# Nanobody substitutions against a stress-response A/B barrel protein

The target is a stress-response A/B barrel domain-containing protein from Micrococcales.

Target sequence: MIAHVAVFTFGPEMTEERTEALAVELRAMALRIPSIKRYTAGPNLRMRPGGADFGVVAVLEDQAGIDAYLDSPDHVDLVTTSIAPFLVQRQAVQVELPDDWAPLWEG

Starting nanobody, numbered sequentially: EVQLQESGGGLVQAGGSLRLSCAASGRTDSIYVMGWFRQAPGKEREFVAEIYWSSGRTYYADSVKGRFTISRDNAKNTVYLQMNSLKPEDTAVYYCAAILGARDRGVYWGQGTQVTVSS

Structure prediction before any mutation:
Amino acid sequence: MIAHVAVFTFGPEMTEERTEALAVELRAMALRIPSIKRYTAGPNLRMRPGGADFGVVAVLEDQAGIDAYLDSPDHVDLVTTSIAPFLVQRQAVQVELPDDWAPLWEG
Amino acid sequence: EVQLQESGGGLVQAGGSLRLSCAASGRTDSIYVMGWFRQAPGKEREFVAEIYWSSGRTYYADSVKGRFTISRDNAKNTVYLQMNSLKPEDTAVYYCAAILGARDRGVYWGQGTQVTVSS
Repeated sequence: MIAHVAVFTFGPEMTEERTEALAVELRAMALRIPSIKRYTAGPNLRMRPGGADFGVVAVLEDQAGIDAYLDSPDHVDLVTTSIAPFLVQRQAVQVELPDDWAPLWEG
Repeated sequence: EVQLQESGGGLVQAGGSLRLSCAASGRTDSIYVMGWFRQAPGKEREFVAEIYWSSGRTYYADSVKGRFTISRDNAKNTVYLQMNSLKPEDTAVYYCAAILGARDRGVYWGQGTQVTVSS
């Protein structure tokens, strides 16, 4: 399993309303993409100072799943309409996850 | 905080039609998206259709395009799935789902309704 983690920093035109809409749109989009096994997206909770404005965590099985997600027309359209116009910085990483990933003390 | 109740499932012959309903109750003023998923025995849950609550924008899985229509009645907090030209491959438990605003991170699910398409 692969975790795709992306973080975004936005300019001032990215209002709280637009941020909320983006989070919902991303989760709704993810439900339409069969390769996505788990998904979450939302604004930085700001539990520590600094960092990006918004984050996405997607869990996929393999390279084909990553490509099906990132190259999906739904994803490309959402990035183009709701992310790119407001984007200052994007960073992303793919991290390996164990197939039986469980709580450390219960697994 | 949102409860979903499906109805309208049943047994139907191939080529027939069914209409599913899903009524939402609770914090319904926060609904952004409602939709339908299905799960056949031994298979993973799959997306069927969804509708955006405010705009009415819709999405469909390729396997149901042209045969299924999702619609909503905002006054009744209800979403419908009109299923036409049913095939045995459509046999599954159909689940209603709702997505609320960004501060609510979950997907809310109904209990499911069985649709069985006999050949």

All structures and binding outcomes here are computed predictions, not assay measurements.

## Y59F

Q: The binder's Tyr59, in CDR2, packs against target Arg32. Following Y59F, how does the variant compare with its parent, the best design so far?

A: It is predicted to bind comparably, so the parent stays. Phe59 still rests on Arg32, and binder Tyr52 gains a hydrogen bond to that arginine. The hydroxyl at position 59 appears dispensable.

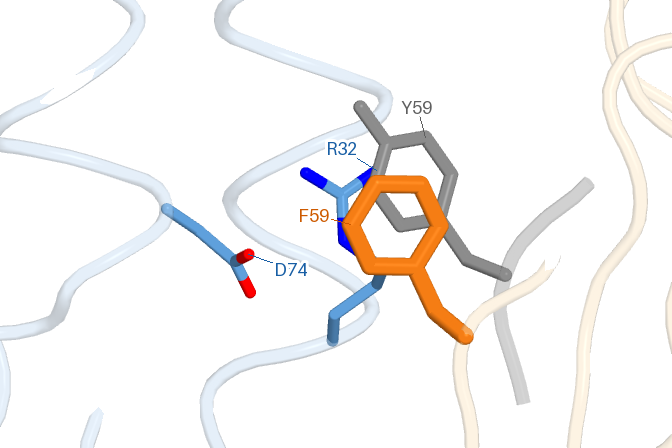
Y59F with target Arg32 and Asp74, showing the old side chain in gray, the new one in orange and target residues in blue. Dashes in these pictures mark polar contacts in a single prediction; the text counts only contacts that most of the models share.

## Y52L, Y59Q and I99M

Q: Binder Tyr52 packs and hydrogen-bonds with target Glu25, Tyr59 meets target Arg32, and Ile99 in CDR3 lies against target Ala28 and Leu31. How do Y52L, Y59Q and I99M affect affinity?

A: Predicted affinity decreases. The variant cannot be placed reliably on the target. Removing both aromatic rings may cost packing, but no substitution can be singled out.

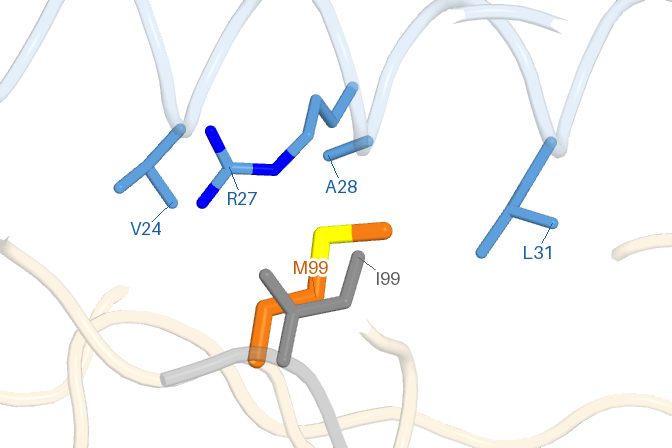
I99M with target Val24, Arg27, Ala28 and Leu31.

## V33Q, Y59Q and I99M

Q: Binder Val33, in CDR1, grazes target Val24 and Ala28. Is V33Q favourable alongside Y59Q at the target Arg32 contact and I99M at target Ala28 and Leu31?

A: The combination is predicted to be strongly unfavourable, and no dependable binding mode emerges. A longer, polar glutamine at position 33 may suit this nonpolar stretch of helix poorly.

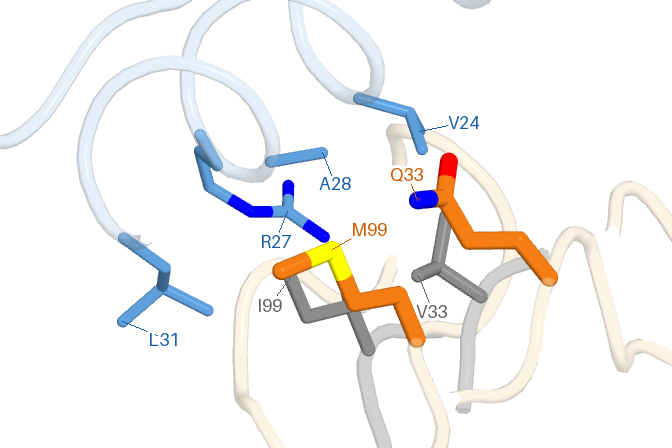
I99M and V33Q with target Val24, Arg27, Ala28 and Leu31.

## E50I, Y59W and A102G

Q: Binder Glu50, in CDR2, forms a salt bridge with target Arg32 and, like Tyr59, packs against it. Ala102 in CDR3 touches target Glu20. Should I prioritize E50I, Y59W and A102G?

A: No, predicted binding falls sharply, and the variant's placement is uncertain. Isoleucine cannot pair with arginine's charge, a plausible cause, though the bulky tryptophan and flexible glycine may contribute.

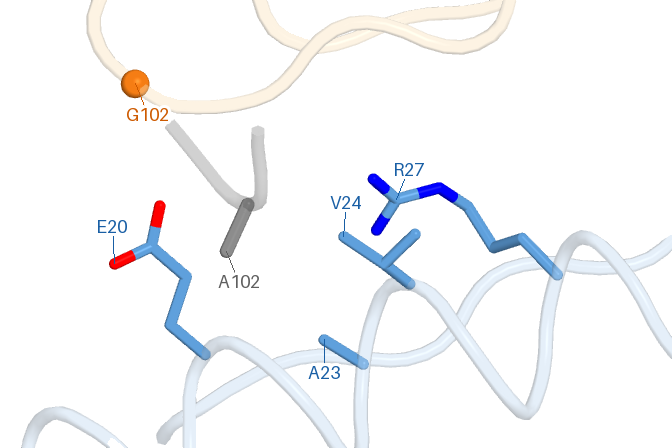
A102G, with the variant overlaid on the parent's pose, beside target Glu20, Ala23, Val24 and Arg27.

## Y59A and R105E

Q: Binder Tyr59 covers target Arg32, while Arg105 in CDR3 sits near the similarly charged target Arg27. Following Y59A and R105E, how does the variant compare?

A: It is predicted to bind worse than the parent, with no trustworthy geometry. Reversing the charge should remove a repulsion, but any benefit may be outweighed by shrinking Tyr59 to alanine.

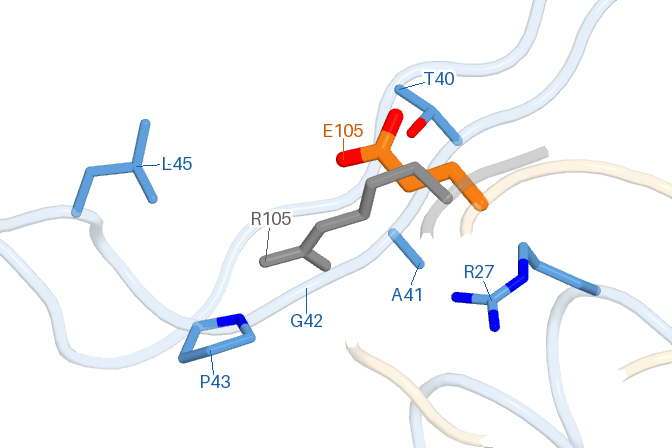
R105E with target Arg27, Thr40, Pro43 and Leu45.

## E50F, A102L and R105Y

Q: Binder Glu50 pairs with target Arg32, Ala102 contacts target Glu20, and Arg105 lies close to target Arg27. What do E50F, A102L and R105Y do to affinity?

A: Computed affinity decreases greatly, and the complex is too uncertain to read contacts from. Losing the Glu50 salt bridge is again a suspect, although the other substitutions cloud the comparison.

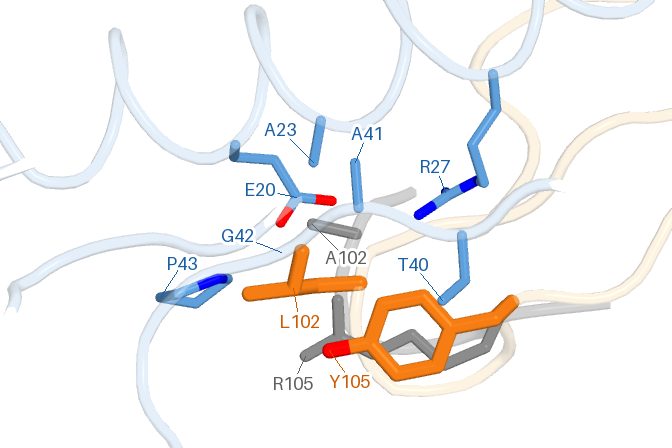
A102L and R105Y with target Glu20, Ala23, Arg27 and Pro43.

## Y32F and Y59A

Q: Binder Tyr32, in CDR1, leans on target Val24, and Tyr59 on target Arg32. Are Y32F and Y59A favourable or unfavourable?

A: They are predicted to be unfavourable, leaving the binder without a clear orientation. Phenylalanine preserves the ring at position 32, so lost packing at position 59 seems the likelier cause.

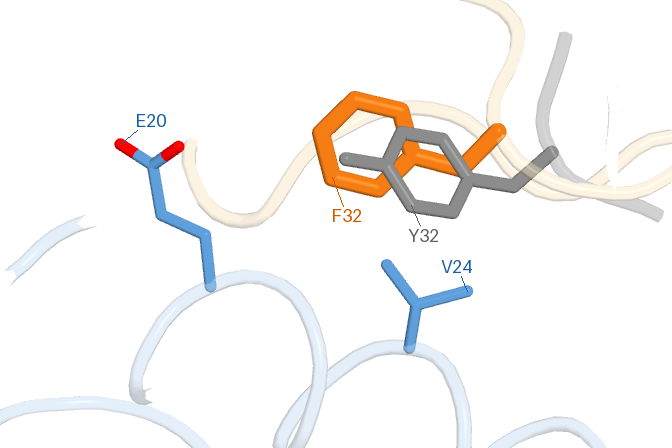
Y32F with target Glu20 and Val24.

## Y59D and R105K

Q: Binder Tyr59 lies against target Arg32, and binder Arg105 is near target Arg27. Should I prioritize a variant with Y59D and R105K?

A: No, expected binding falls, and no convincing complex forms in the model. Aspartate might attract Arg32 but offers little surface to pack against it, while lysine keeps a positive charge at position 105.

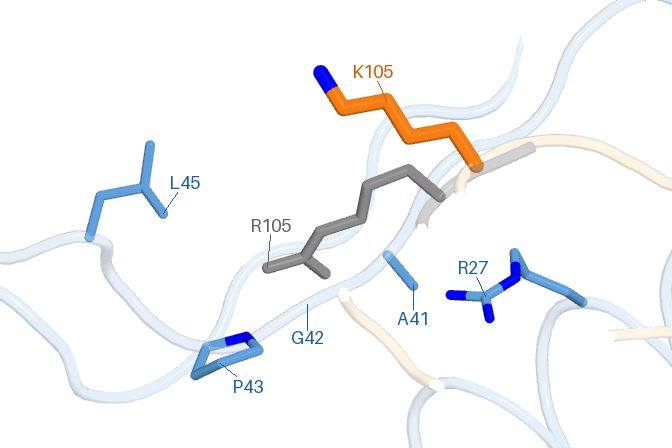
R105K with target Arg27, Ala41, Pro43 and Leu45.

## E50V

Q: Binder Glu50 makes both a packing contact and a salt bridge with target Arg32. Following E50V alone, how does binding compare with the parent's?

A: The variant is predicted to bind far worse and has no reliable position on the target. This isolates the importance of Glu50, most likely because its carboxylate balances the charge of Arg32.

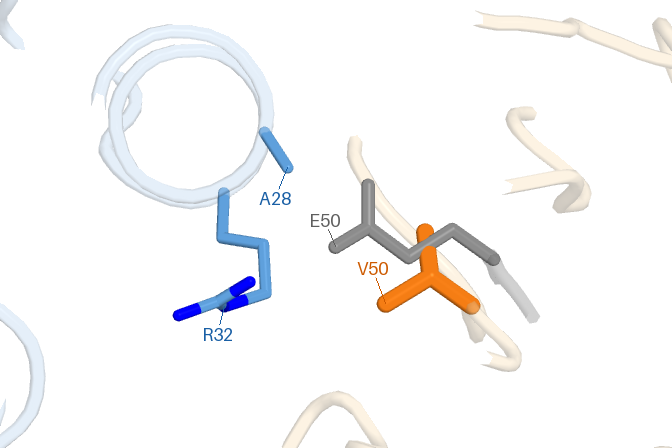
E50V with target Ala28 and Arg32.

## Y52F and R105S

Q: Binder Tyr52 packs and hydrogen-bonds with target Glu25, and binder Arg105 brings positive charge near target Arg27. What is the effect of Y52F and R105S on affinity?

A: Predicted affinity increases, and this variant becomes the parent. Phe52 keeps the packing without the hydrogen bond, while Ser105 only brushes Arg27. Relief of charge repulsion is a reasonable explanation, but neither substitution is tested alone.

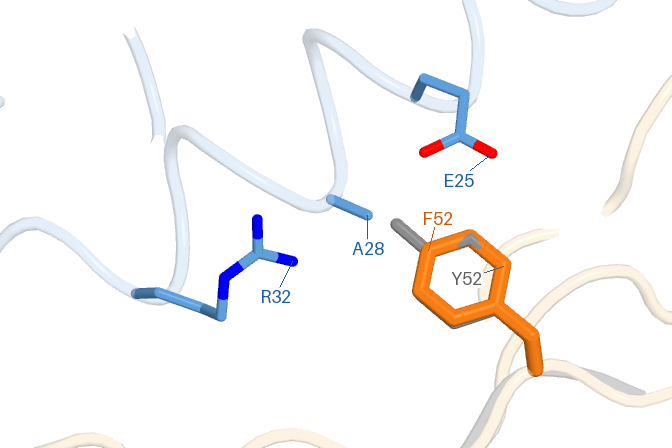
Y52F with target Glu25, Ala28 and Arg32.

## Y59Q and G106Y

Q: Binder Tyr59 rests on target Arg32, and Gly106 in CDR3 just reaches target Arg27. Are Y59Q and G106Y favourable for binding?

A: They are computed to be highly unfavourable, with the binding geometry unresolved. Glutamine may replace the nonpolar packing poorly, and tyrosine in place of glycine could crowd or reshape the loop.

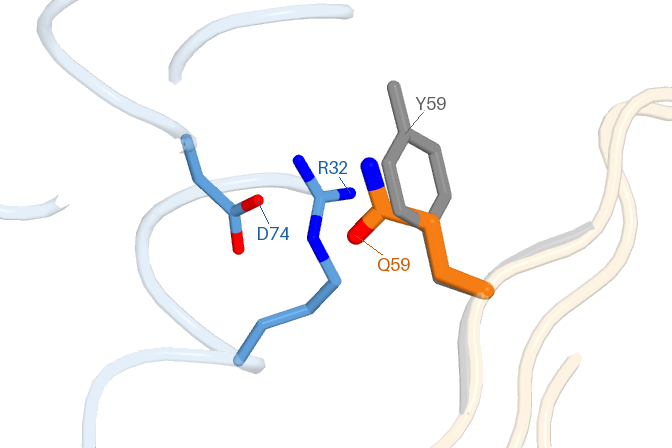
Y59Q, with the variant overlaid on the parent's pose, beside target Arg32 and Asp74.

## Y32N, F52E and L100N

Q: Binder Tyr32 contacts target Val24, Phe52 contacts target Glu25, and Leu100 in CDR3 skims target Val24 and Arg27. Should I prioritize Y32N, F52E and L100N?

A: No, predicted binding falls. The asparagines keep similar contacts, and binder Val33 gains packing on target Ala28. However, Glu52 makes no lasting contact, and the parent's salt bridge from binder Arg57 to Glu25 disappears. An acid facing Glu25 may repel it or compete for Arg57.

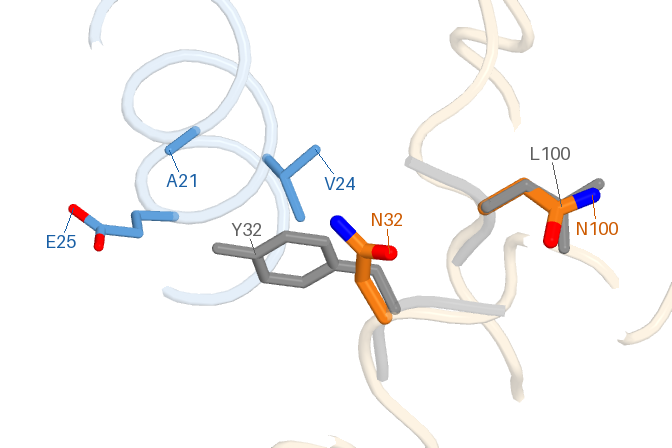
Y32N and L100N with target Ala21, Val24 and Glu25.

## V33I, L100M and D104L

Q: Binder Val33 lightly touches target Ala28, Leu100 grazes target Val24 and Arg27, and Asp104 in CDR3 makes a backbone hydrogen bond to Arg27. Following V33I, L100M and D104L, how does the variant compare?

A: It is predicted to bind far worse than the parent, and its contacts cannot be assigned. Crowding at position 33 or an altered CDR3 shape is possible, but the cause remains open.

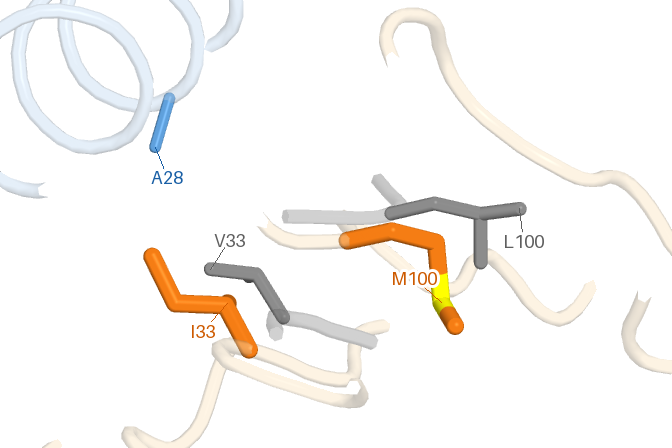
V33I and L100M with target Ala28.

## Y32T, L100I and D104Q

Q: Binder Tyr32 packs against target Val24, Leu100 skims Val24 and target Arg27, and Asp104 has its backbone bond to Arg27. How do Y32T, L100I and D104Q affect affinity?

A: There is no discernible predicted effect, so the parent stays. Thr32 only grazes Val24 and Ile100 has no consistent contact, but Gln104 keeps the backbone bond and binder Ala102 adds another to Arg27. Backbone bonding may offset the lost packing, and it evidently does not require aspartate.

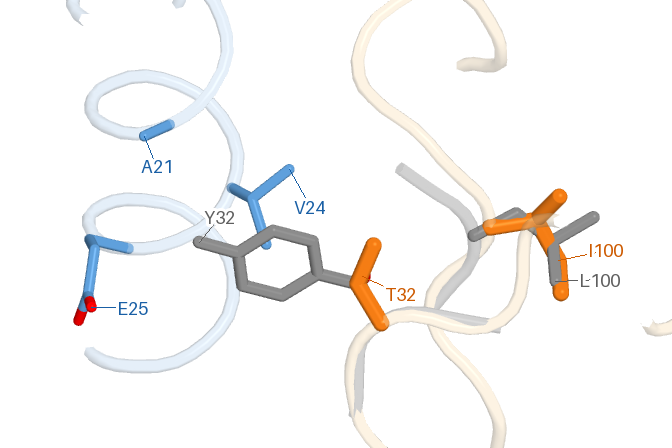
Y32T and L100I with target Ala21, Val24 and Glu25.

## Y32K

Q: Binder Tyr32 sits against Val24 on the target helix. Is Y32K alone favourable or unfavourable?

A: It is predicted to be favourable and is carried into the new parent. Lys32 still packs against Val24, and binder Val33 now packs against target Ala28. Lysine's hydrocarbon stem may stand in for the ring while its charge suits nearby target acids, although it shows no salt bridge.

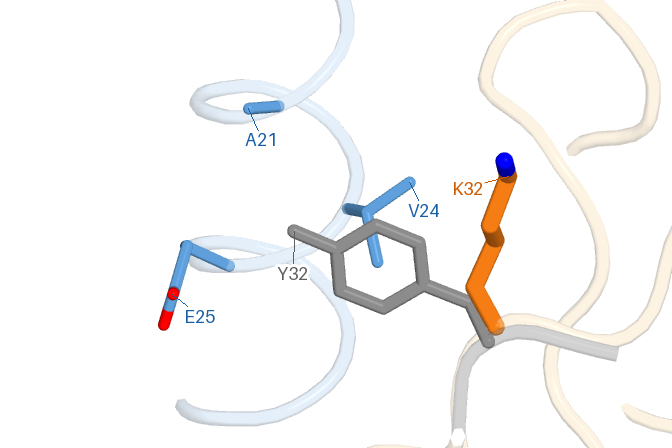
Y32K with target Ala21, Val24 and Glu25.

## Y59I, I99L and G106R

Q: Binder Tyr59 contacts target Arg32, Ile99 packs against target Arg27, Ala28 and Leu31, and Gly106 brushes Arg27. Should I prioritize Y59I, I99L and G106R?

A: Yes, predicted binding rises, and all three pass into the parent. Ile59 and Leu99 keep the same partners, and Arg106 still only brushes Arg27. Binder Val33 loses its packing on Ala28, as does Ala102 on target Glu20. A better nonpolar fit is possible, but the contacts do not explain the gain.

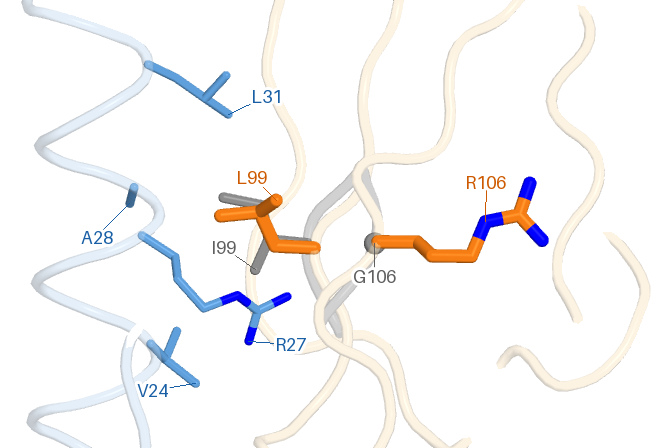
I99L and G106R with target Val24, Arg27, Ala28 and Leu31.

## E50Y and V107W

Q: Binder Glu50 forms its salt bridge with target Arg32, and Val107 in CDR3 rests on target Leu31. Following E50Y and V107W, how does the variant compare?

A: It is predicted to bind far worse than the parent. Tyr50 packs against target Ala28 and Arg32, hydrogen-bonding to Arg32 and the Ala28 backbone. Trp107 covers Ala28 and Leu31, while binder Leu99 trades Leu31 for target Val24. The new contacts apparently cannot make up for the lost charge pair, the shifted packing, or both.

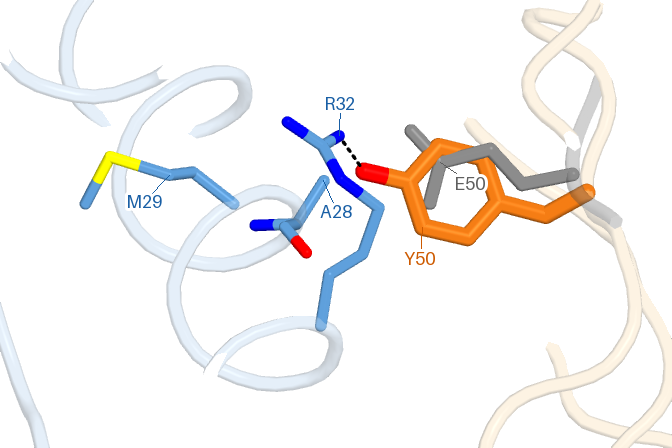
E50Y with target Ala28, Met29 and Arg32.

## R57S, I59P and L99I

Q: Binder Arg57, in CDR2, forms a salt bridge with target Glu25, Ile59 contacts target Arg32, and Leu99 meets target Arg27, Ala28 and Leu31. What do R57S, I59P and L99I do to affinity?

A: Modelled affinity decreases, so the parent stays. Ser57 has no stable contact, and Pro59 hardly reaches Arg32. Ile99 keeps the same partners, and binder Phe52 gains packing on Ala28. The lost salt bridge and thinner cover on Arg32 are plausible causes.

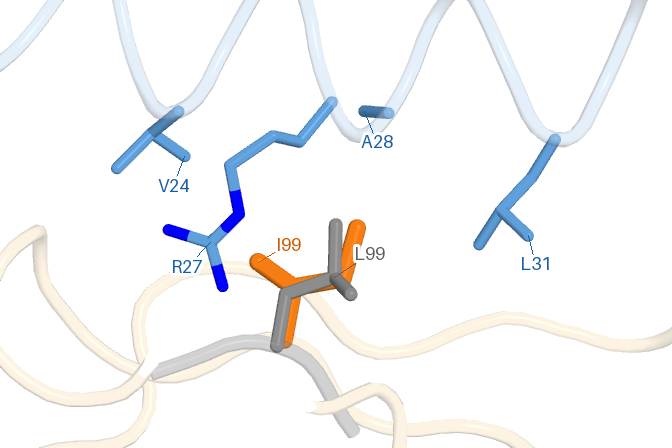
L99I with target Val24, Arg27, Ala28 and Leu31.

## The design with Y32K, Y52F, Y59I, I99L, R105S and G106R

The best design overall carries these six substitutions. It is predicted to bind far better than the starting nanobody, with a confidently modelled interface.

Final sequence: EVQLQESGGGLVQAGGSLRLSCAASGRTDSIKVMGWFRQAPGKEREFVAEIFWSSGRTIYADSVKGRFTISRDNAKNTVYLQMNSLKPEDTAVYYCAALLGARDSRVYWGQGTQVTVSS

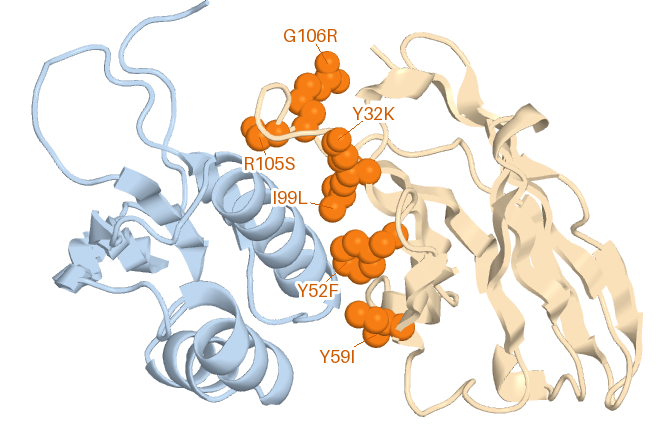
The whole final complex, with the target pale blue, the binder pale orange and side chains that differ from the start as orange spheres.

## What this target wants from a binder

The predictions favour nonpolar packing along the target helix from Val24 to Arg32, supported by matched charges. The clearest requirement is binder Glu50 opposite target Arg32, with framework Phe47 and a substantial hydrophobic residue at position 59 (Ile, Phe or Tyr) covering that arginine. Binder Arg57 and Phe52 likewise give target Glu25 a counter-charge and a ring to rest against.

Around target Ala28 and Leu31, the predictions favour a medium aliphatic side chain at binder position 99, with Val107 and framework Phe37 also meeting Leu31. Binder Lys32 is preferred to tyrosine beside target Val24. Target Arg27 is held through backbone hydrogen bonds with binder Leu100, Gly101 and Asp104, with small, neutral Ser105 alongside.

Above all, avoid replacing binder Glu50 with a hydrophobic or aromatic residue, since every such variant has much weaker predicted binding. More tentatively, because these substitutions come only in combinations, the predictions disfavour Ala, Pro, Asp or Gln at binder position 59, an acid at 52, larger residues at 33 and the loss of Arg57.